The target is an HTH luxR-type domain-containing protein from Actinomycetes, and the binder is a 77-residue minibinder.

Target sequence: MRTVAAGAAILSPAVIRRLIDHVADPLAGPRRARARERLTALTGREREVALALGRGLSNAEIGAELGMSVPTAKGHVSRLLSKLDLNNRVQVALLVHDADLPD

Starting binder sequence: MEKKLEKAGKKLLKRAKKKGMKSEKKLEDALILFVLPNLKKMRKLKAAGKPDEFPAYVAKREKRADALIADVLNEPN

A model of the two together, with the target as the first chain:
């Protein structure tokens, strides 16, 4: 009986595999087009922050890359979420992934 | 390369739980945030014929995972 292993594998290899497979198939035409349209509405700095979130960067990494303090980067992320009407950075990252952008 | 990413994802979740992340939703969010750039890099390295560089890339992301975990923990949902 694998009681401890079952608890330790709540997010099991099968779930991780399913996540990889889902993320690896980004082409749903309407979803991609909508994602690109939403990202087109962003200004330069907003777009830079969104792309960084798509790369999985932390607030500290965003700050280092874009030349701003960690609190300032956090503020930009918060404003971006409000503008896109999204609740968290994962939703931004998924939107960027759906758009299938270069870089 | 996919098995490497699965293994690294499991390590990330263990680390997040150790840091107090209890929400299944947040654990899934942290995993997605970790997987996306590694998956994109995996595809790029495969296309370039350089799969042997993937473990080093994953290791770098793992070393920096604490900041990612903290950001996810501190977000309101």
């Amino acid at each position: 009986m694998r009681t401890v292993a079952a608890g330790a594998a709540i997010l099991s290899p099968a779930v991780i595999r399913r996540l990889i497979d889902h993320v690896a198939d980004p082409l749903a035409g309407p979803r991609r087009a909508r994602a690109r349209e939403r990202l087109t509405a962003l200004t330069g700095r907003e777009r830079e922050v969104a792309l960084a979130l798509g790369r999985g960067l932390s607030n500290a990494e965003i700050g280092a890359e874009l030349g701003m303090s960690v609190p300032t980067a956090k503020g930009h992320v918060s404003r971006l979420l409000s503008k896109l009407d999204l609740n968290n950075r994962v939703q931004v990252a998924l939107l960027v992934h759906d758009a299938d952008l270069p870089d | 390369m996919e098995k490497k990413l699965e293994k690294a994802g499991k390590k990330l979740l263990k680390r997040a739980k150790k840091k107090g992340m209890k929400s299944e939703k947040k654990l899934e969010d942290a995993l997605i945030l970790f997987v996306l750039p590694n998956l994109k890099k995996m595809r790029k390295l495969k296309a370039a014929g350089k799969p042997d560089e993937f473990p080093a890339y994953v290791a770098k992301r793992e070393k920096r995972a604490d900041a990612l975990i903290a950001d996810v923990l501190n977000e309101p949902n």

Nothing here is measured in a laboratory: the structures are computed, and each mutation's effect is called from a structure prediction model's own confidence in the interface.

The first variant combines Gly9→Ala in the binder's helix 1 with Asp29→Asn in its helix 2. Gly9 has no lasting contact with the target, while Asp29 lies against the target's Val90. Together the two mutations are predicted to improve binding, and this variant becomes the parent. Ala9 now makes light contact with the target's Ile16, and Asn29 keeps its place against Val90. A likely reason is that an uncharged side chain sits more comfortably than an acid beside a hydrophobic valine, although the contribution of Ala9 cannot be separated from it.

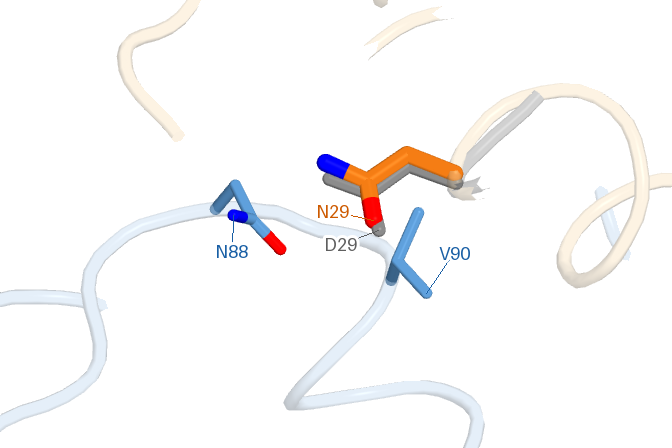
Close-up of Asp29→Asn beside the target's Asn88 and Val90, with the old side chain in gray, the new one in orange and target residues in blue. Only one of the repeated predictions is pictured each time, with dashes for its possible hydrogen bonds; the text goes by what most predictions agree on, which may be fewer bonds.

The next variant carries Val35→Thr and Arg43→Lys, both in helix 2. Val35 lightly touches the target's Leu19 and Ile20. Arg43 lies against Ala24, and its side chain hydrogen-bonds to the backbone of Val23 and Ala24. Predicted binding is essentially unchanged, so the parent stays as it is. Thr35 still contacts Leu19, but Lys43 makes no lasting contact with the target. The simplest reading is that the hydrogen bonds of Arg43 add little to the prediction, unless Thr35 offsets their loss.

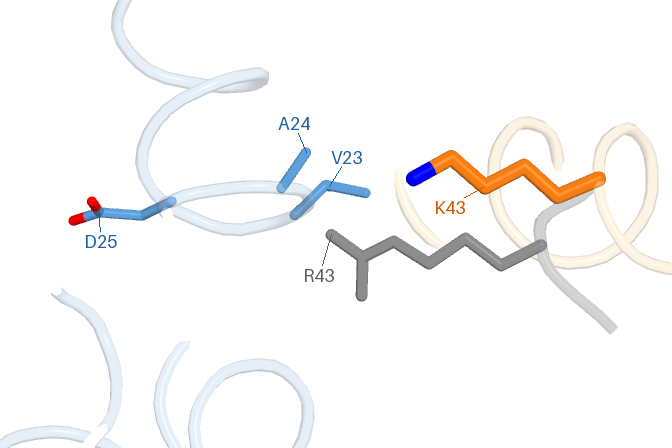
Close-up of Arg43→Lys near the target's Val23, Ala24 and Asp25.

Two larger aromatic side chains come next in helix 2: Glu28→Tyr and Leu36→Trp. In the parent, Glu28 rests on the target's Ile10, and Leu36 fills a site formed by Val23, Ala93, Leu94 and His97. The pair is predicted to impair binding, and the parent is retained. Tyr28 keeps the contact with Ile10. Trp36 adds contact with His22 and a hydrogen bond to His97, but loses Ala93. The bulk of tryptophan may suit this largely hydrophobic site less well than leucine does, though Tyr28 could also contribute to the loss.

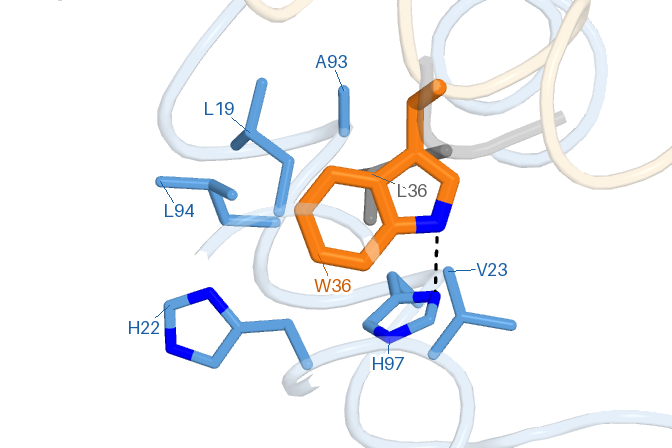
Close-up of Leu36→Trp among the target's Leu19, His22, Val23, Ala93, Leu94 and His97.

Leu13→Met in helix 1 is then paired with Glu24→Tyr near the start of helix 2. Leu13 contacts the target's Leu11 and Ile16, and Glu24 lightly touches Gly7, Ala8 and Ile10. The parent is kept, since predicted affinity is about the same. Met13 holds on to Leu11 but not Ile16, and Tyr24 settles against Gly7. Methionine is hydrophobic like leucine, which may be why the first change is tolerated.

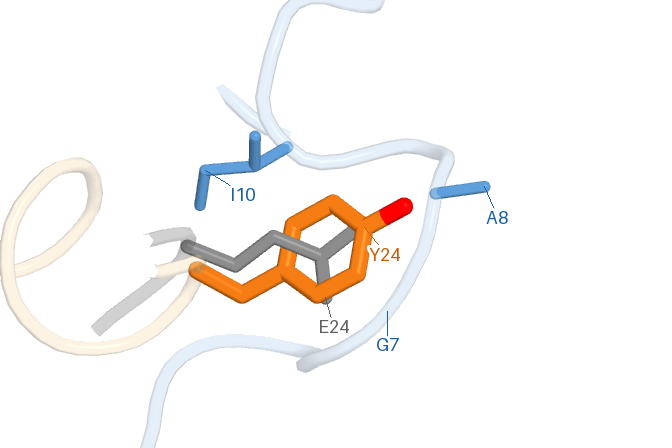
Close-up of Glu24→Tyr near the target's Gly7, Ala8 and Ile10.

The following variant returns to position 29 with Asn29→Tyr and adds Glu75→Asp in the loop near the binder's C-terminus. Asn29 contacts Val90. Glu75 lies against the target's Asn88 and Arg89, forms a salt bridge with Arg89 and hydrogen-bonds to that residue's backbone. Predicted binding is reduced, and the parent does not change. Tyr29 keeps Val90 and gains contact and a hydrogen bond with Asn88. Asp75 retains the salt bridge but loses the other contacts, plausibly because its side chain is shorter. How much of the loss belongs to Tyr29 is unclear.

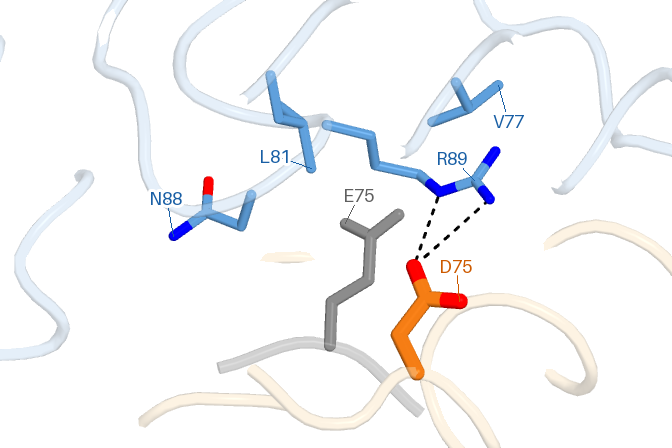
Close-up of Glu75→Asp near the target's Val77, Leu81, Asn88 and Arg89.

Lys40→Ser in helix 2 and Arg61→Phe in helix 3 both remove a positive charge. Lys40 forms a salt bridge with the target's Asp103 and hydrogen-bonds to the backbone of Leu101; Arg61 forms a salt bridge with Glu61 and hydrogen-bonds to the backbone of Gly56. The double mutation brings a predicted loss, leaving the parent in place. Ser40 makes no lasting contact, and Phe61 only grazes Arg55 and Gly56. Losing the charge pairing between Lys40 and Asp103 is a plausible contributor, but the share due to position 61 is unresolved.

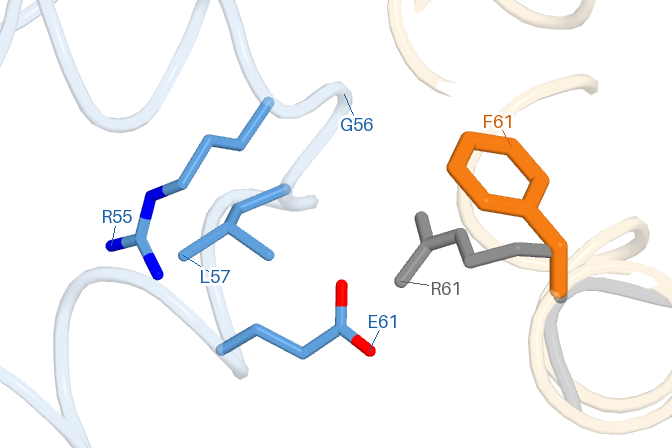
Close-up of Arg61→Phe near the target's Arg55, Gly56, Leu57 and Glu61.

In helix 2, Leu27→Asn and Leu31→Tyr are tested together. Leu27 lightly touches the target's Ile10, and Leu31 lies against Leu19. Predicted binding is unchanged within the resolution of the ranking, and the parent carries on. Asn27 loses its contact, whereas Tyr31 keeps Leu19 and reaches Leu11 as well. Tyrosine's aromatic ring can still cover hydrophobic neighbors, which may explain why position 31 accepts it.

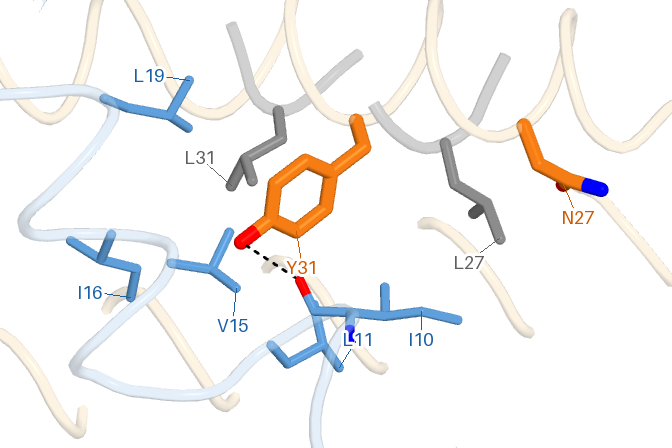
Close-up of Leu31→Tyr and Leu27→Asn near the target's Ile10, Leu11, Val15, Ile16 and Leu19.

Another variant changes Arg61→His and Glu75→Thr. The parent's Arg61 pairs with Glu61 and the backbone of Gly56, while Glu75 pairs with Arg89 and also touches Asn88. The combination is predicted to diminish binding severely, so the parent is kept. The model no longer places the binder reliably, and no new contacts can be read for His61 or Thr75. Threonine has no negative charge to offer Arg89, which may be part of the cause, but the two mutations cannot be told apart.

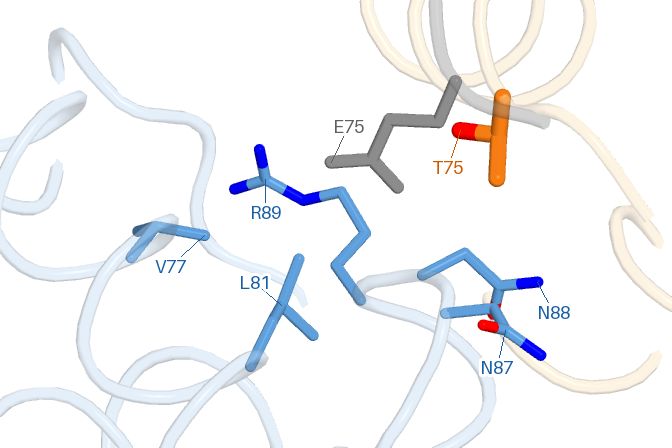
Close-up of Glu75→Thr near the target's Val77, Leu81, Asn87, Asn88 and Arg89.

Lys40→Arg is next, again alongside Glu75→Asp. Lys40 reaches Asp103 and the backbone of Leu101, and Glu75 holds Arg89 and Asn88 as before. Predicted affinity is lower, and the parent remains. Arg40 preserves both of the lysine's interactions and adds a salt bridge with Asp100. Asp75, however, only skims Asn88 and Arg89, and the neighboring Pro76 loses its backbone hydrogen bond to Asn88. The shorter acid is therefore the likelier source of the loss, although Arg40 is not cleared.

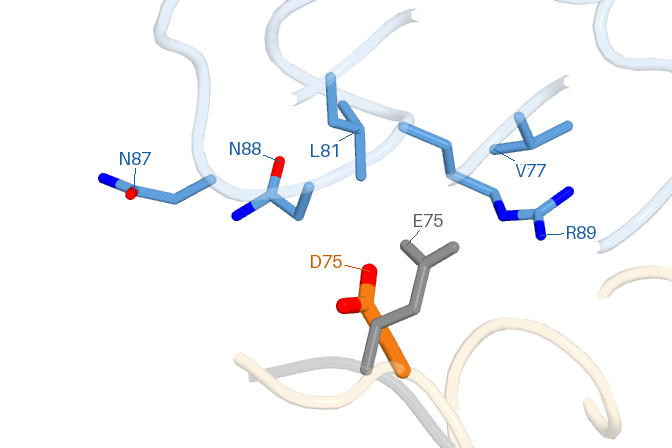
Close-up of Glu75→Asp near the target's Val77, Leu81, Asn87, Asn88 and Arg89.

Glu2→Phe in helix 1 and Glu28→Asp in helix 2 alter two acidic positions. Glu2 sits near the target's Asp21, a pairing of like charges, and Glu28 contacts Ile10. The parent stands, as predicted binding is about the same. Phe2 finds no lasting contact, and Asp28 shifts to Val15. Elsewhere, the salt bridge between the binder's Glu6 and the target's Arg17 disappears without a visible penalty. Removing the repulsion near Asp21 brings no clear benefit, perhaps because Phe2 puts nothing in its place.

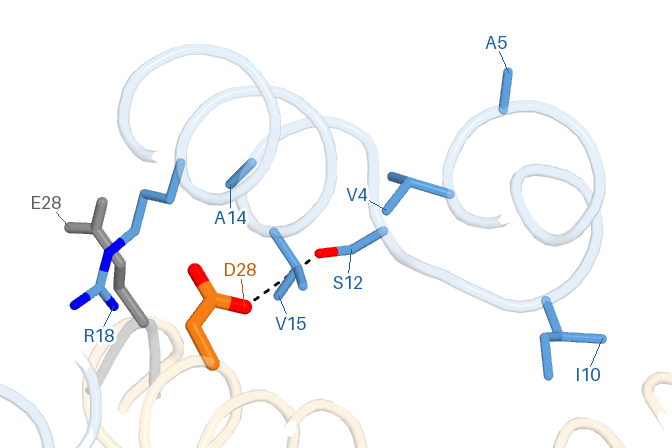
Close-up of Glu28→Asp near the target's Val4, Ala5, Ile10, Ser12, Ala14, Val15 and Arg18.

Glu24→Trp and Leu33→Glu follow in helix 2. Glu24 makes light contact with Gly7, Ala8 and Ile10, while Leu33 lies against Gly56, Arg89 and Val90. A large predicted loss results, and the parent is unchanged. Trp24 rests on Ile10. Glu33 gains a salt bridge with Arg89 and stays near Val90, but gives up Gly56; the salt bridge between Arg61 and the target's Glu61 is also lost. One new charge pair evidently does not rescue the variant, possibly because a charged side chain is a poor replacement for leucine beside Val90.

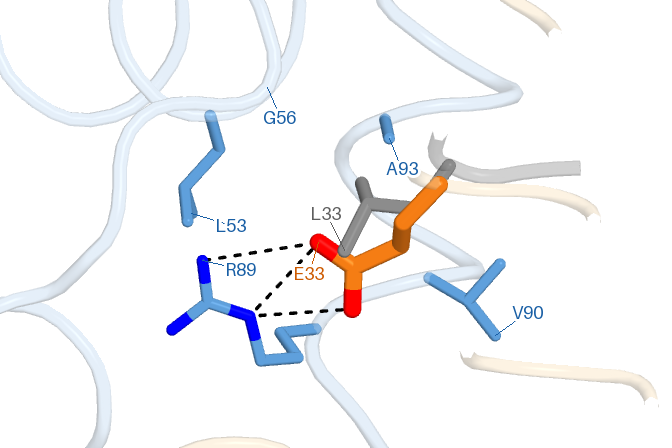
Close-up of Leu33→Glu near the target's Leu53, Gly56, Arg89, Val90 and Ala93.

Pro37→Met in helix 2 is combined with Glu75→Trp. Pro37 touches the target's Arg55, and Glu75 makes its usual salt bridge and backbone hydrogen bond to Arg89. This too is predicted to impair binding greatly, and the parent is retained. Met37 moves to Gly56, and Trp75 lies across Arg89 and Val90. Several contacts around them vanish, including Leu33 and Asp71 against Arg89. Tryptophan covers Arg89 but cannot balance its positive charge, a likely weakness of this swap; the effect of Met37 is not isolated.

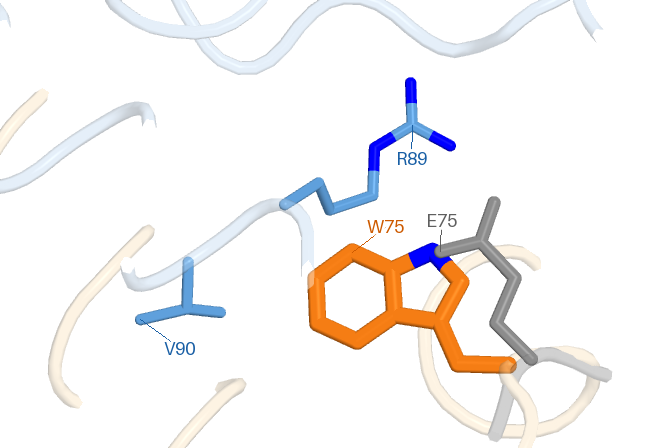
Close-up of Glu75→Trp near the target's Arg89 and Val90, with the old binder laid onto the new pose.

The next variant places a proline within helix 2, Ile32→Pro, together with Glu75→Asp. Ile32 contacts Leu19, Val90 and Leu94, and Glu75 engages Asn88 and Arg89. Predicted binding falls sharply, and the parent is not replaced. Pro32 keeps only Val90, while Asp75 keeps only the salt bridge with Arg89. Proline tends to disrupt helices, so it probably accounts for much of a drop larger than those seen in the other Glu75→Asp variants.

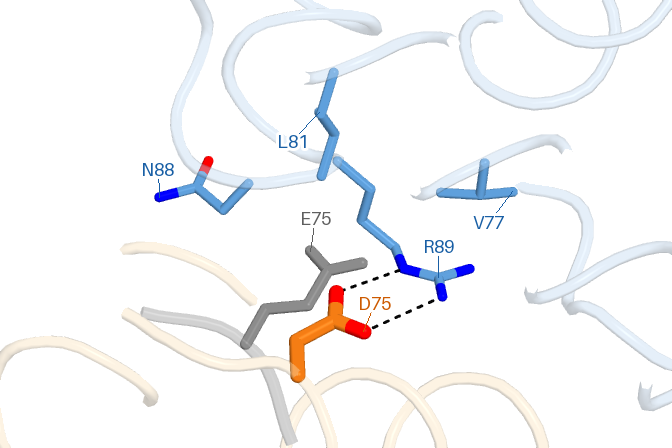
Close-up of Glu75→Asp near the target's Val77, Leu81, Asn88 and Arg89.

Asp71→Asn in helix 3 and Asn77→Leu at the C-terminus are then tried. Asp71 is a hub: it contacts Ser58, Asn59 and Arg89, forms a salt bridge with Arg89, and hydrogen-bonds to both the side chain and the backbone of Asn59. Asn77 hydrogen-bonds to Asn88 through its own backbone. The two mutations are predicted to diminish binding by a wide margin, so the parent persists. Asn71 retains Ser58 and gains a hydrogen bond to Glu61, but loses Asn59 and Arg89. Leu77 makes only slight contacts around Asn88. Asparagine lacks the negative charge that pairs with Arg89, a plausible cause, though Leu77 may add to the damage.

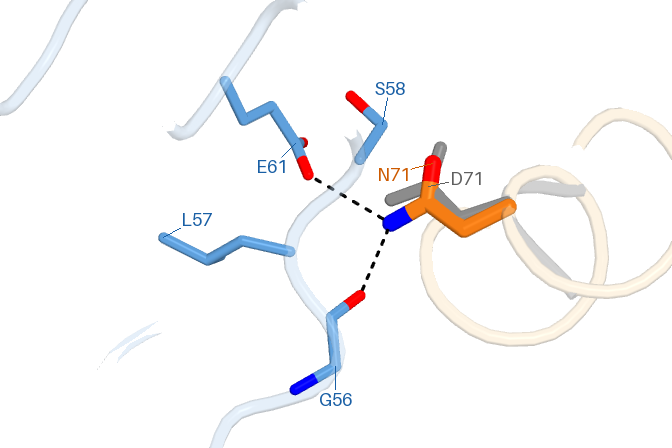
Close-up of Asp71→Asn near the target's Gly56, Leu57, Ser58 and Glu61, with the old binder laid onto the new pose.

Asn29→Glu and Leu31→Gln form another helix 2 pair. Asn29 lies against Val90 and Leu31 against Leu19. The outcome is a predicted loss, and the parent continues. Glu29 keeps Val90 and adds a hydrogen bond to Asn88; Gln31 trades Leu19 for Leu11. Both mutations put more polar or charged groups next to hydrophobic residues, which may outweigh the added hydrogen bond.

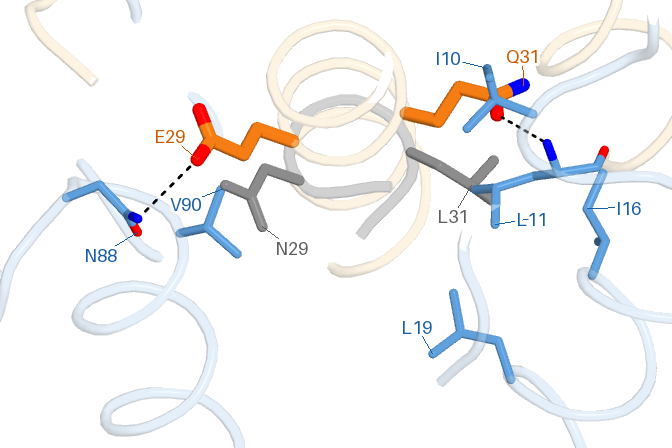
Close-up of Leu31→Gln and Asn29→Glu near the target's Ile10, Leu11, Ile16, Leu19, Asn88 and Val90.

Helix 1 changes next, with Glu6→Ile and Lys17→Arg. Glu6 forms a salt bridge with the target's Arg17, and the binder's Lys17 contacts Leu11. Predicted affinity is higher, and this variant takes over as the parent. Ile6 lies against Pro13, Ile16 and Arg17, while Arg17 of the binder keeps the contact with Leu11. The gain plausibly comes from covering Pro13 and Ile16 with a hydrophobic side chain, which appears worth more here than the salt bridge it replaces.

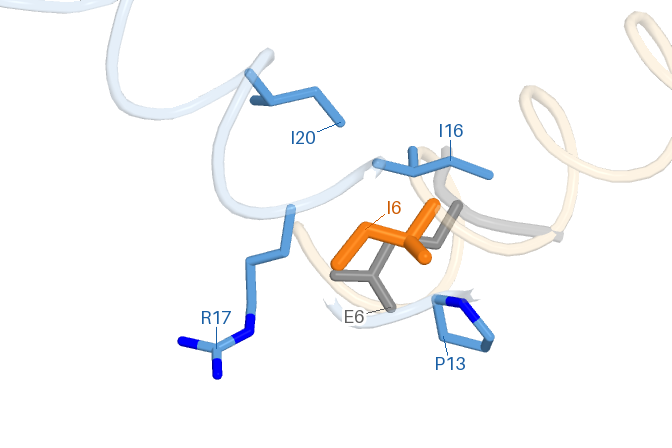
Close-up of Glu6→Ile near the target's Pro13, Ile16, Arg17 and Ile20.

On this new parent, Glu24→Asp is joined with Arg61→Leu. Glu24 now rests on the target's Ala6, and Arg61 hydrogen-bonds to the backbone of Gly56. Predicted binding is not appreciably altered, and the parent holds. Asp24 lightly touches Val4, Gly7 and Ile10, and Leu61 has no lasting contact. Arg64, a neighbor in helix 3, now hydrogen-bonds to the backbone of Gly56, which may compensate for the missing arginine.

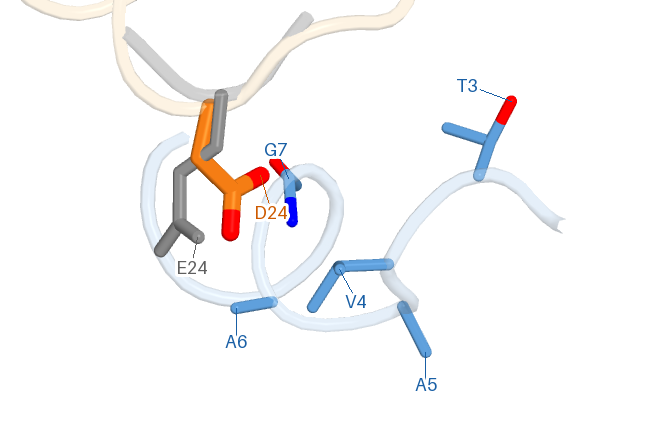
Close-up of Glu24→Asp near the target's Thr3, Val4, Ala5, Ala6 and Gly7.

Lys10→Ile in helix 1 and Ala67→Gly in helix 3 make up the following variant. Lys10 lies along Leu11 and Ile16, and Ala67 barely reaches Ser58. The pair gives a predicted gain and is carried forward. Ile10 of the binder contacts Pro13 and Ile16, while Gly67 touches Ser58 as lightly as alanine did. Replacing a charged side chain with a hydrophobic one beside Pro13 and Ile16 is the likelier reason, because the contact at position 67 hardly changes.

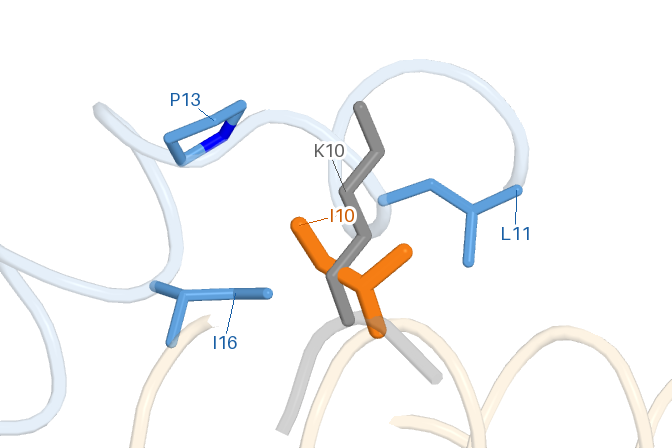
Close-up of Lys10→Ile near the target's Leu11, Pro13 and Ile16.

This last variant is the best overall, with a large predicted gain over the starting binder. It carries Glu6→Ile, Gly9→Ala, Lys10→Ile, Lys17→Arg, Asp29→Asn and Ala67→Gly.

Final binder sequence: MEKKLIKAAIKLLKRARKKGMKSEKKLENALILFVLPNLKKMRKLKAAGKPDEFPAYVAKREKRADGLIADVLNEPN

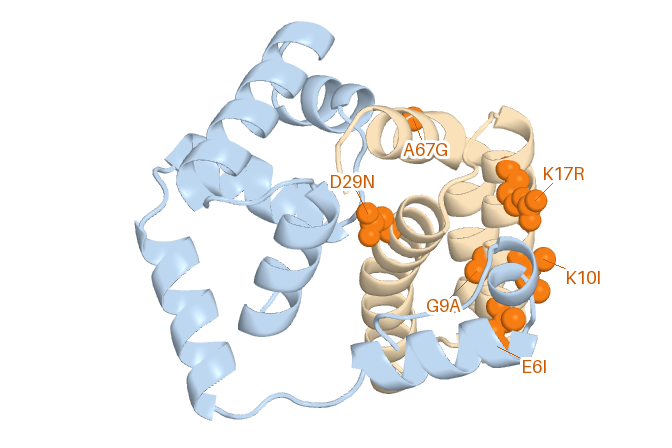
The whole final complex, with the target in pale blue, the binder in pale orange and the side chains that differ from the start shown as orange spheres.

Overall, the predictions favor a binder that covers the target's hydrophobic helical surface and keeps acids only where they meet Arg89. In helix 1, positions 6 and 10 favor isoleucine against Pro13 and Ile16, although each gain came with a second mutation. In helix 2, Ile32, Leu33 and Leu36 carry the contacts with Leu19, Val90, Leu94 and their neighbors. Proline at 32 and glutamate at 33 appear in variants with large losses, and tryptophan at 36 in one with a smaller loss. Position 31 accepts tyrosine but seems less suited to glutamine, while asparagine looks preferable to aspartate, glutamate or tyrosine at 29.

At the other edge, Glu75 and Asp71 both engage Arg89. Every replacement of Glu75 coincides with a loss, even the shorter aspartate, so both charge and length appear to matter. Asp71 is best left alone, on the evidence of one paired variant. A positive charge at 40 suits Asp103, with lysine the safer choice. Position 61 is less certain: histidine and phenylalanine occur in losing pairs, but leucine is tolerated. Positions 24, 28, 35 and 43 look more permissive in at least some combinations. The main things to avoid are a helix-breaking proline, charges set against hydrophobic residues, and the loss of the acids that face Arg89.